# Reshaping a helical minibinder against Rnk

A histidine on one of the target's strands played a double role at this site, forming a hydrogen bond with an aspartate of the binder while a binder isoleucine leaned against it. The target was the RNA polymerase-binding protein Rnk from Cytophagales, possibly a single domain of it, and the binder was an 87-residue helical miniprotein. All structures were generated by a model, and their effects on binding were predicted, not measured.

Target sequence: MNTLIISRLDYQRLQQWIGRAKTDFNFSNNQTNEILRTVNEATLLDPADMPADVVTMNSRVRLTYPESNHTLEVQLVYPELANIEKKRISIFAPLAVAILGCRQGTLTKMNTPNGTVTIKIEEVIYQPEAAGHMAL

Starting design: SEEEEEEEEEEELLEKLKKLVKRIKRIFYAEKRDNEELLRMNKYFFKLQKRTPKFTENEEMSEVIDEILLLLNFFPEVLRREEEQNQ

The two are predicted to dock like this:
């Protein structure tokens, strides 16, 4: 039912960051548990086998918010590279958690303090795995 | 006319969104972040977004909305951490 796909490389890196988040940055159990559930329920593939239309770490994606019909482009990055001006969001951001591992064309939901927001994965513009940039 | 009424609504909404992004930026970059005010700004943004679907072709409004969404995305993650500590 949740058919999320995460590369084995991203899985390893996410596990390292989740560990650091708990010990080094005082992240809440709720934040880390959401990421852990997503990662632990996902299908794991080698980077070379990743479908090109899956949102992976370092992917640049176009999203649509159906309720407001607004379109947003973002890149998912590990925390040290987060940068609002470059539209780079951290793996710990609610938006990143909602879209990681999703396929193009699917709908997902993001929980916020003010309610649930529906998001559509409109296009995976850049995927490192598809571009051959697997060592990033 | 309906056309004039829509243009006035579009300008009013854009001005409200511009003021909102400025306020969020001030809170976001302050040395002491007022997380409760950020939550109120997020709620206010949610209300304004109900009015934006009519104006999707307005590029200036779209850029302001992008900026608010990106700032609030950083903000909800930070607020969840600080909310836990402050509760």
């Amino acid at each position: 039912m949740n058919t999320l796909i995460i590369s084995r490389l991203d899985y390893q890196r996410l596990q390292q960051w989740i560990g650091r988040a708990k010990t080094d940055f005082n992240f809440s159990n709720n934040q880390t548990n959401e990421i852990l559930r997503t990662v632990n329920e996902a299908t794991l593939l080698d980077p070379a086998d990743m479908p090109a239309d899956v949102v992976t770490m370092n992917s640049r994606v176009r999203l649509t918010y159906p309720e407001s019909n607004h379109t947003l482009e973002v890149q998912l990055v590990y925390p040290e590279l987060a940068n609002i001006e470059k539209k780079r969001i951290s793996i710990f951001a609610p938006l990143a958690v909602a879209i990681l591992g999703c396929r193009q064309g699917t709908l997902t939901k993001m929980n916020t303090p003010n309610g649930t927001v529906t998001i559509k994965i409109e296009e995976v513009i850049y995927q490192p795995e598809a571009a051959g940039h697997m060592a990033l | 006319s309906e056309e004039e009424e829509e243009e006035e609504e579009e300008e009013e909404l854009l001005e409200k969104l511009k003021k909102l992004v400025k306020r969020i930026k001030r809170i976001f970059y302050a040395e002491k972040r007022d997380n409760e005010e950020l939550l109120r700004m997020n709620k206010y943004f949610f209300k304004l977004q109900k009015r934006t679907p009519k104006f999707t072709e307005n590029e200036e409004m779209s850029e302001v909305i992008d900026e608010i969404l990106l700032l609030l995305n950083f903000f909800p993650e930070v607020l969840r951490r600080e909310e836990e500590q402050n509760q």

Each mutant was made from, and compared with, the reference, meaning the best design up to that point. Residues belong to the binder unless marked as the target's.

## 1. Positions 65, 66, 69 and 77

Replacing Ile65 with Leu, Asp66 with Gln, Leu69 with Asn and Glu77 with Gln, all in helix 3, likely made a far looser binder than the starting design. Asp66 had formed a hydrogen bond to target His70 and a salt bridge with target Lys87, while Leu69 lay against target Tyr65 and Leu72. The mutant could not be placed reliably, perhaps because it gave up both a paired charge and a nonpolar contact. The starting design remained the reference.

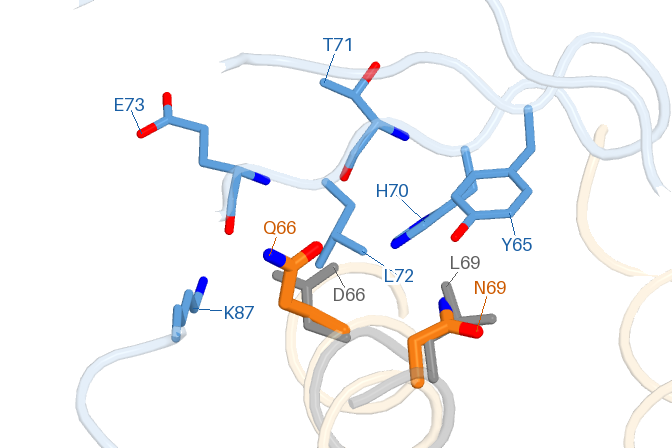
Asp66 to Gln and Leu69 to Asn, laid onto the earlier pose near target Tyr65, His70 and Lys87, with old side chains gray, new ones orange and target residues blue. The close-ups each come from a single predicted structure, whose polar contacts are dashed; some don't hold up in repeat predictions, and the text doesn't count them.

## 2. Positions 28 and 70

The mutant with Phe28 to Leu and Leu70 to Met behaved as a compromised binder in the model. From helix 1, Phe28 had reached target Ile84, whereas the smaller leucine found no lasting partner. Met70 kept target Ile84 and Lys87 and added target Ile89. The pose shifted and Glu77 settled against target Phe27, but these gains evidently did not compensate.

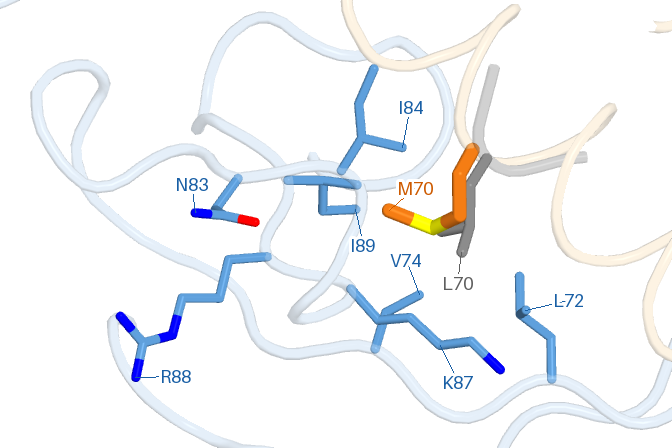
Leu70 to Met beside target Ile84, Lys87 and Ile89.

## 3. Positions 28, 69 and 70

The model suggested that Phe28 to Asn, Leu69 to Val and Leu70 to Ala left affinity far lower than before. The original side chains had covered a largely nonpolar surface including target Tyr65, Leu72 and Ile84. Every replacement was smaller, and no dependable pose emerged, plausibly because too little of that surface could be buried.

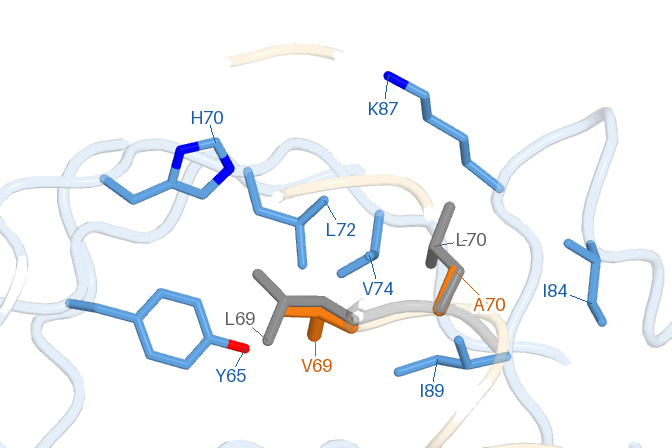
Leu70 to Ala and Leu69 to Val, laid onto the earlier pose near target Tyr65, Leu72 and Ile84.

## 4. Positions 28, 69, 70 and 77

Phe28 to Ile, Leu69 to Arg, Leu70 to Asn and Glu77 to Ala were predicted to make a much looser binder. The docking became uncertain. A charge and an amide now stood where leucines had met target Tyr65, Leu72 and Ile84, and the cost of stripping water from such groups may have contributed.

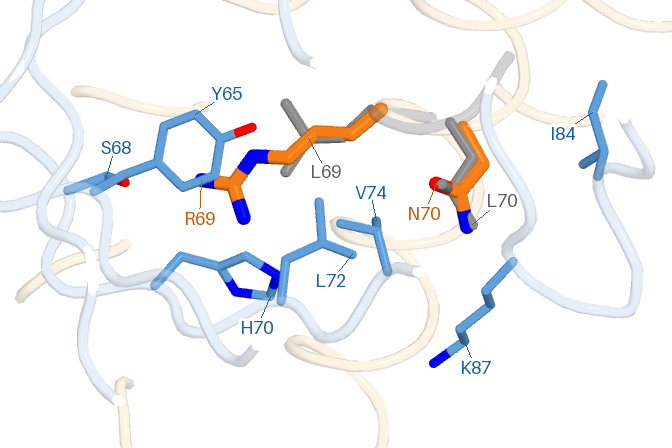
Leu70 to Asn and Leu69 to Arg, laid onto the earlier pose near target Tyr65, Leu72 and Ile84.

## 5. Positions 46 and 80

With Phe46 to Trp and Arg80 to Leu, the modelled binder was compromised. In helix 2, tryptophan rested on target Val117 just as phenylalanine had. In helix 3, Leu80 met target Gln31 where arginine had lacked a regular partner, and Pro76 gained target Phe92. These contacts did not explain the decline.

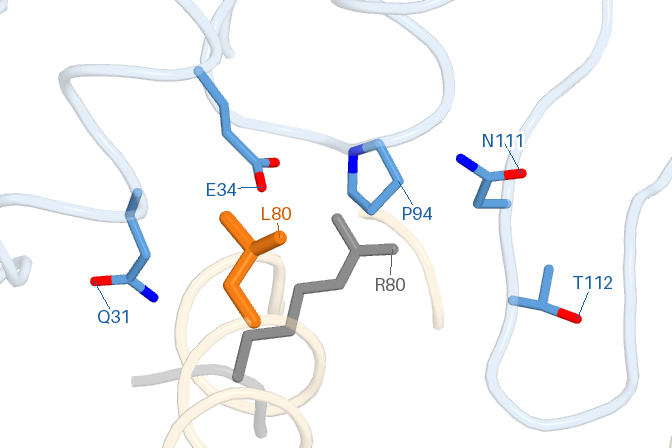
Arg80 to Leu beside target Gln31 and Glu34.

## 6. Positions 43, 66, 74 and 81

Lys43 to Leu, Asp66 to Ala, Phe74 to Tyr and Arg81 to Ser left computed affinity much lower. In the reference, Lys43 touched target Asn114, and Phe74 lay on target Ala82 and Ile84. The mutant had no trustworthy pose. Alanine could supply none of Asp66's polar bonds, a possible cause that was not separable from the other replacements.

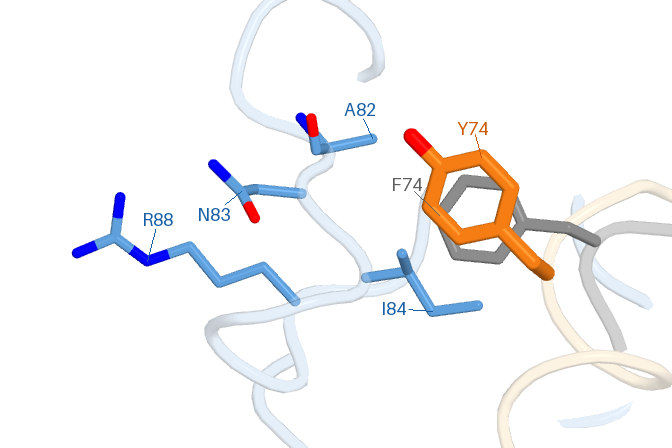
Phe74 to Tyr beside target Ala82 and Ile84.

## 7. Positions 39, 43 and 77

Leu39 to Met, Lys43 to Met and Glu77 to Asp were predicted to loosen binding. Leu39 in helix 2 had sat against target Pro113, which the more flexible methionine only grazed. Met43 retained target Asn114, and position 77 stayed marginal, so poorer packing at the target proline seemed the likeliest cost.

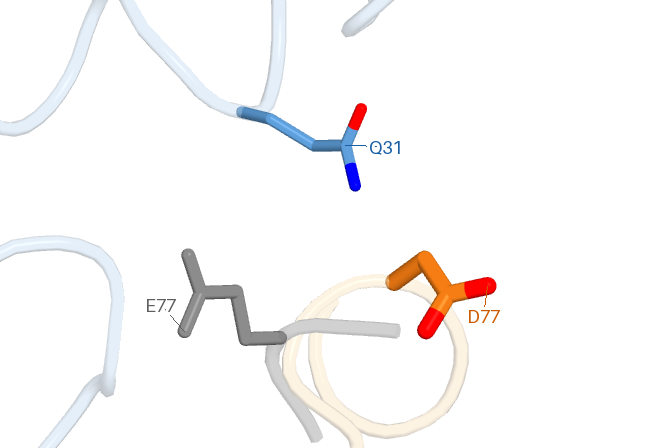
Glu77 to Asp near target Gln31, with the old binder laid onto the new pose.

## 8. Positions 65, 69, 71 and 84

The mutant carrying Ile65 to Trp, Leu69 to Ile, Leu71 to Ile and Glu84 to Ala was modelled as severely compromised. Ile65 had touched target His70, Leu69 target Tyr65 and Leu72, and Leu71 target Ile84. No convincing arrangement remained, although these positions stayed hydrophobic, which hinted that size and branching mattered too.

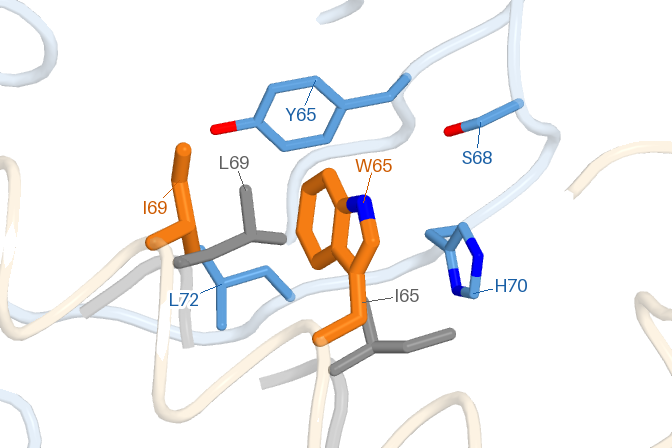
Leu69 to Ile and Ile65 to Trp beside target Tyr65, His70 and Leu72.

## 9. Positions 46, 56 and 81

The model suggested that Phe46 to Trp, Thr56 to Ala and Arg81 to His left affinity about where it was. In a shifted pose, the larger ring spread beyond target Val117 to target Tyr65, Met110, Thr112 and Asn114, while Ala56, in a loop, and His81 only skimmed the surface. Asp66 lost its salt bridge to target Lys87, possibly cancelling the extra packing. The reference was unchanged.

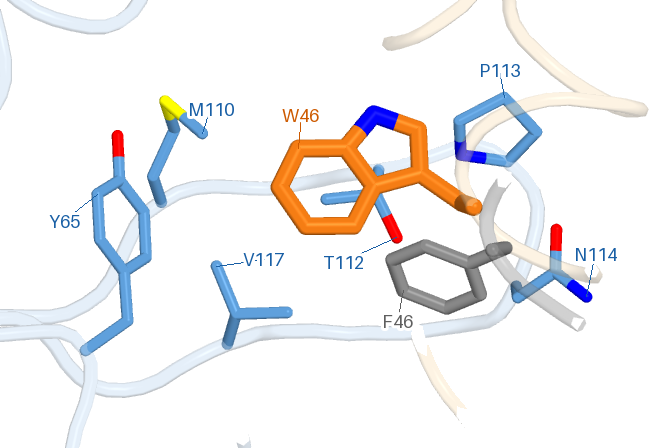
Phe46 to Trp among target Tyr65, Met110, Thr112 and Val117.

## 10. Positions 66, 69 and 77

Asp66 to Ser, Leu69 to Phe and Glu77 to Val gave a far looser binder by prediction. The model did not settle on a pose. Serine lacked the charge to pair with target Lys87, and a rigid ring may have fitted poorly in leucine's place against target Tyr65 and Leu72.

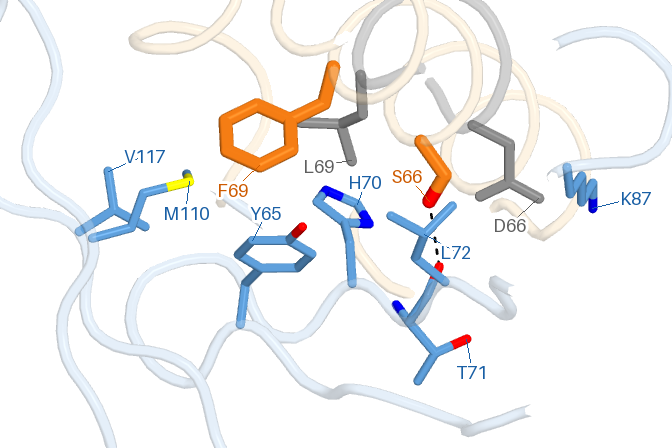
Asp66 to Ser and Leu69 to Phe near target Tyr65, His70, Leu72 and Lys87.

## 11. Positions 28 and 62

The mutant with Phe28 to Leu and Ser62 to Leu behaved in the model as a heavily compromised binder. Its placement was unreliable. Leu28 had already failed to hold target Ile84 in mutant 2, and added bulk at position 62 of helix 3, where serine had brushed target His70, might have caused crowding.

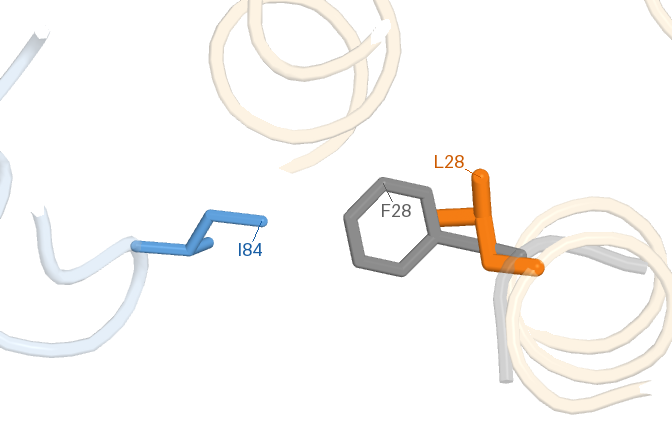
Phe28 to Leu, laid onto the earlier pose beside target Ile84.

## 12. Positions 43 and 66

Lys43 to Val and Asp66 to Glu left predicted affinity lower than before. No clear pose was found. Glutamate preserved the charge, but its extra carbon may have spoiled the fit to target His70 and Lys87. Valine, a poor helix former replacing a contact with target Asn114, could equally have been responsible.

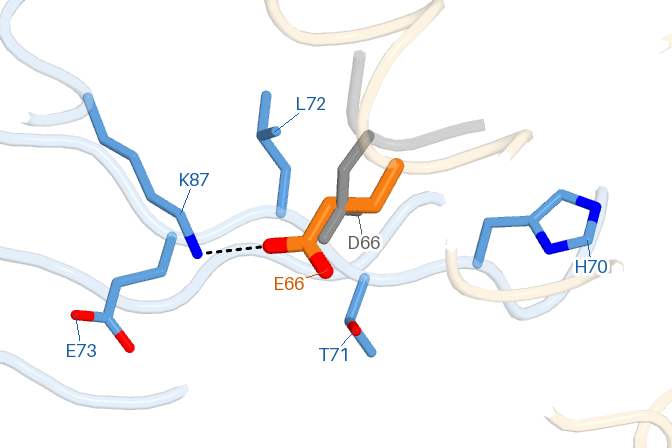
Asp66 to Glu near target His70, Leu72 and Lys87.

## 13. Positions 42, 49 and 74

Asn42 to Ser, Gln49 to Phe and Phe74 to Lys were predicted to make a far tighter binder. Gln49 in helix 2 had scarcely reached target Ser68. Phenylalanine nestled against target Tyr65, Ser68 and His70, with a backbone hydrogen bond to that serine. Ser42 met target Pro113, and Lys74 kept target Ile84, although Phe28 lost it as the pose shifted.

A ring joining the target's aromatic side chains was an appealing explanation, but it was not tested alone. This mutant became the reference, carrying all three replacements forward.

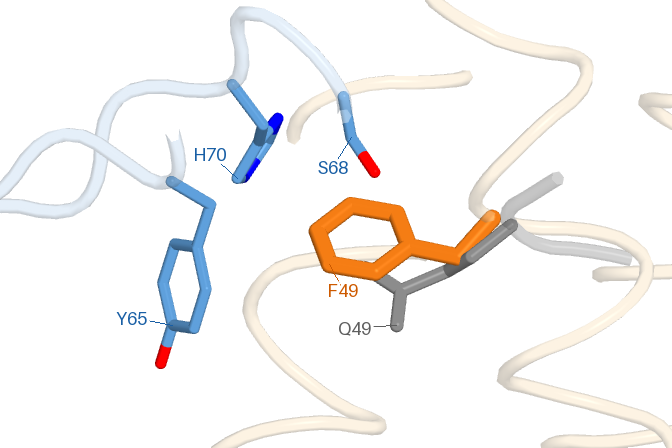
Gln49 to Phe beside target Tyr65, Ser68 and His70.

## 14. Positions 53, 63, 78 and 83

With Pro53 to Ala, Glu63 to Asp, Val78 to Ile and Glu83 to Gln, the modelled binder behaved as roughly equivalent to the new reference. Alanine took over proline's contact with target Ser68, and position 63 remained unengaged. Position 78 lost target Pro113 and position 83 its faint touch on target Arg37, with no evident net cost. The mutant was not kept.

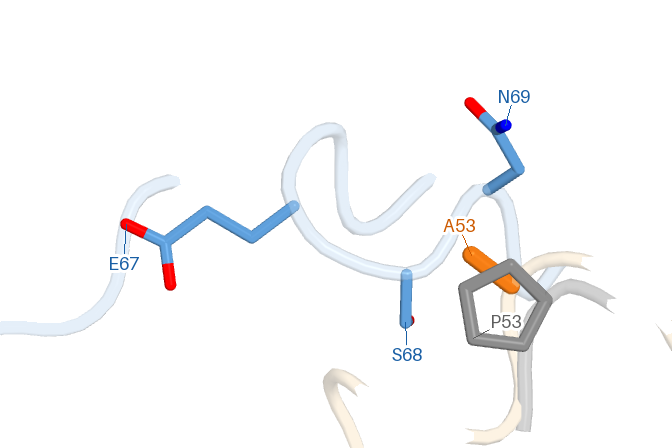
Pro53 to Ala beside target Glu67, Ser68 and Asn69.

## 15. Positions 46, 49, 79 and 81

The model suggested that Phe46 to Met, Phe49 to Ile, Leu79 to Met and Arg81 to Tyr lowered affinity. The pose moved, Met46 only grazed the target, and Ile49 held target Ser68 alone. Met79 lost leucine's contacts with target Pro94 and Thr112, and Tyr81 lost arginine's hydrogen bonds to target Thr38 and the backbone of target Val97. Any of these losses could have contributed.

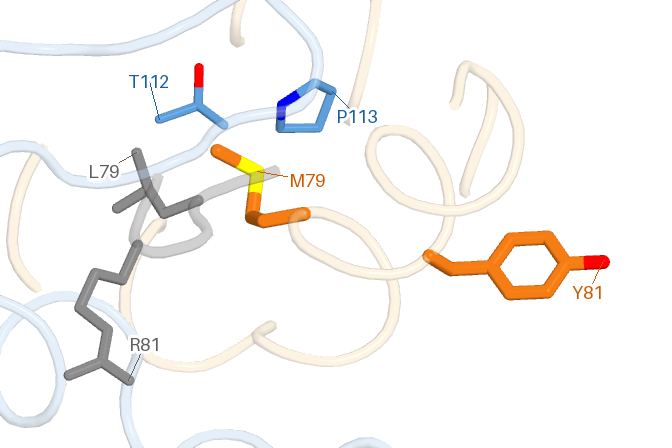
Arg81 to Tyr and Leu79 to Met near target Thr112 and Pro113, with the old binder laid onto the new pose.

## 16. Positions 50 and 77

Lys50 to Pro and Glu77 to Met made binding looser in the prediction. Methionine reached target Pro113 where glutamate had no stable partner, and position 50 remained at the fringe. The contacts offered no clear cause, though proline, lacking a backbone amide hydrogen, may have disturbed helix 2.

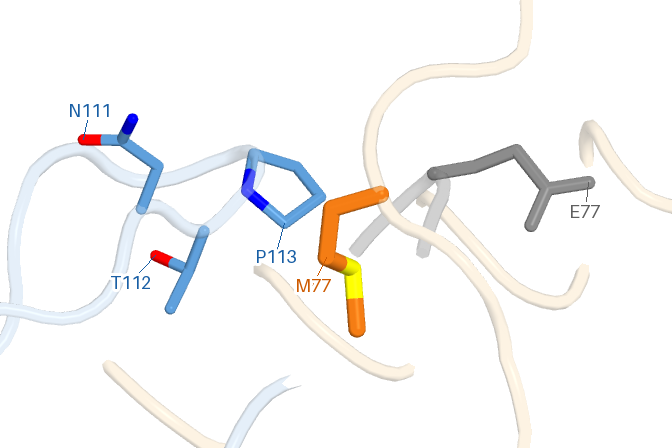
Glu77 to Met beside target Asn111, Thr112 and Pro113.

## 17. Positions 46 and 53

The mutant with Phe46 to Trp and Pro53 to Ser behaved as an improved binder in the model. Tryptophan retained target Thr112 and Val117 and exchanged target Asn114 for the more hydrophobic target Met110. Ser53 stayed against target Ser68. Either the broader ring or the removal of a proline from helix 2 may have helped. Since mutants 5 and 9 had carried Trp46 without improving, any benefit from it probably depended on the accompanying residues. This mutant became the reference.

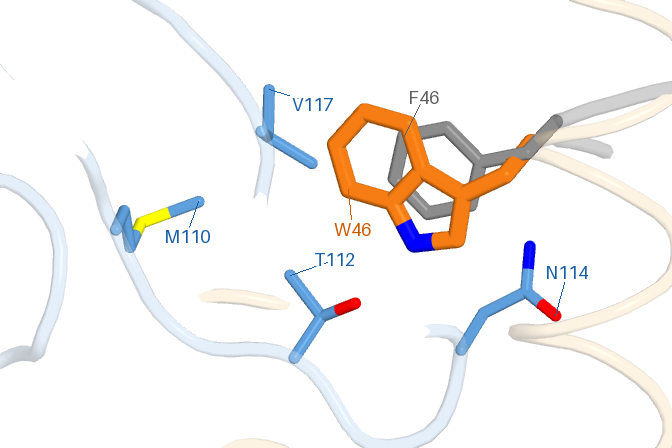
Phe46 to Trp beside target Met110, Thr112, Asn114 and Val117.

## 18. Positions 37, 63, 76 and 77

Glu37 to Lys, Glu63 to Asp, Pro76 to Met and Glu77 to Met left predicted affinity higher than before. Met76 kept proline's contact with target Pro94 and extended to target Thr112 and Pro113. Unlike the unengaged glutamate, Met77 lay on target Ser90, Phe92 and Ala93 and made a backbone hydrogen bond to target Gln31. Farther along helix 3, Glu84 gained hydrogen bonds to target Ser28 and the backbone of target Asn29.

Lys37 and Asp63 had no persistent target contacts, so the long, nonpolar methionines were the more plausible contributors, though neither was isolated. All four replacements were kept.

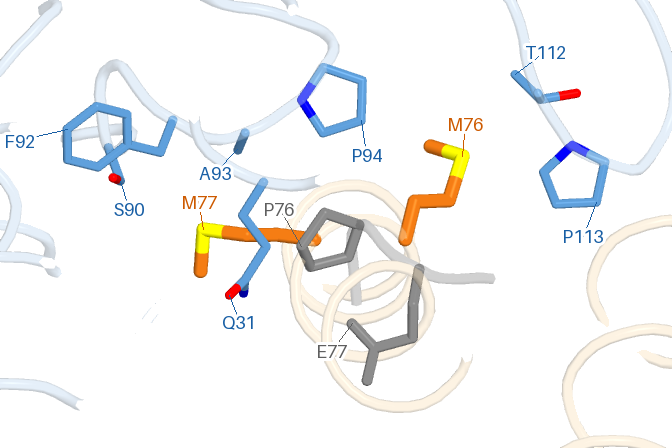
Pro76 to Met and Glu77 to Met among target Gln31, Phe92, Pro94 and Pro113.

## The final design

Mutant 18 was the best overall, with a confidently modelled interface and far better predicted binding than the start. It combined Glu37 to Lys, Asn42 to Ser, Phe46 to Trp, Gln49 to Phe, Pro53 to Ser, Glu63 to Asp, Phe74 to Lys, Pro76 to Met and Glu77 to Met.

Final sequence: SEEEEEEEEEEELLEKLKKLVKRIKRIFYAEKRDNEKLLRMSKYFWKLFKRTSKFTENEEMSDVIDEILLLLNKFMMVLRREEEQNQ

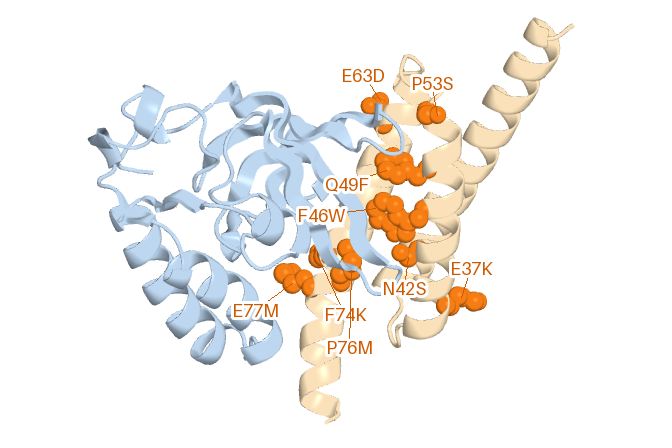
The whole final complex, with the target pale blue, the binder pale orange and side chains that differ from the start as orange spheres.

## What Rnk wanted from a binder

On helix 3, the predictions favored an aspartate at 66 facing target His70 and Lys87, surrounded by aliphatic side chains at 65, 69, 70 and 71 covering target His70, Tyr65 and Ile84. Position 74 accepted lysine, and methionines at 76 and 77 suited the surface around target Phe92, Pro94 and Pro113. Polar residues finished the modelled interface, with Arg80 paired to target Glu34 and Glu84 bonded to target Ser28.

On helix 2, they favored aromatic rings: phenylalanine at 49 against target Tyr65 and His70 and, in that background, tryptophan at 46 over target Val117. Leu39 covered target Pro113, and small serines fitted at 42 and 53.

Because replacements always came in groups, the cautions were inferences. The predictions argued against changing Asp66 or Leu69, since every mutant that did so lost a reliable pose, even with conservative replacements. They also disfavored mutants that shrank Phe28 or Leu70, removed the rings at 46 and 49, or put proline at 50.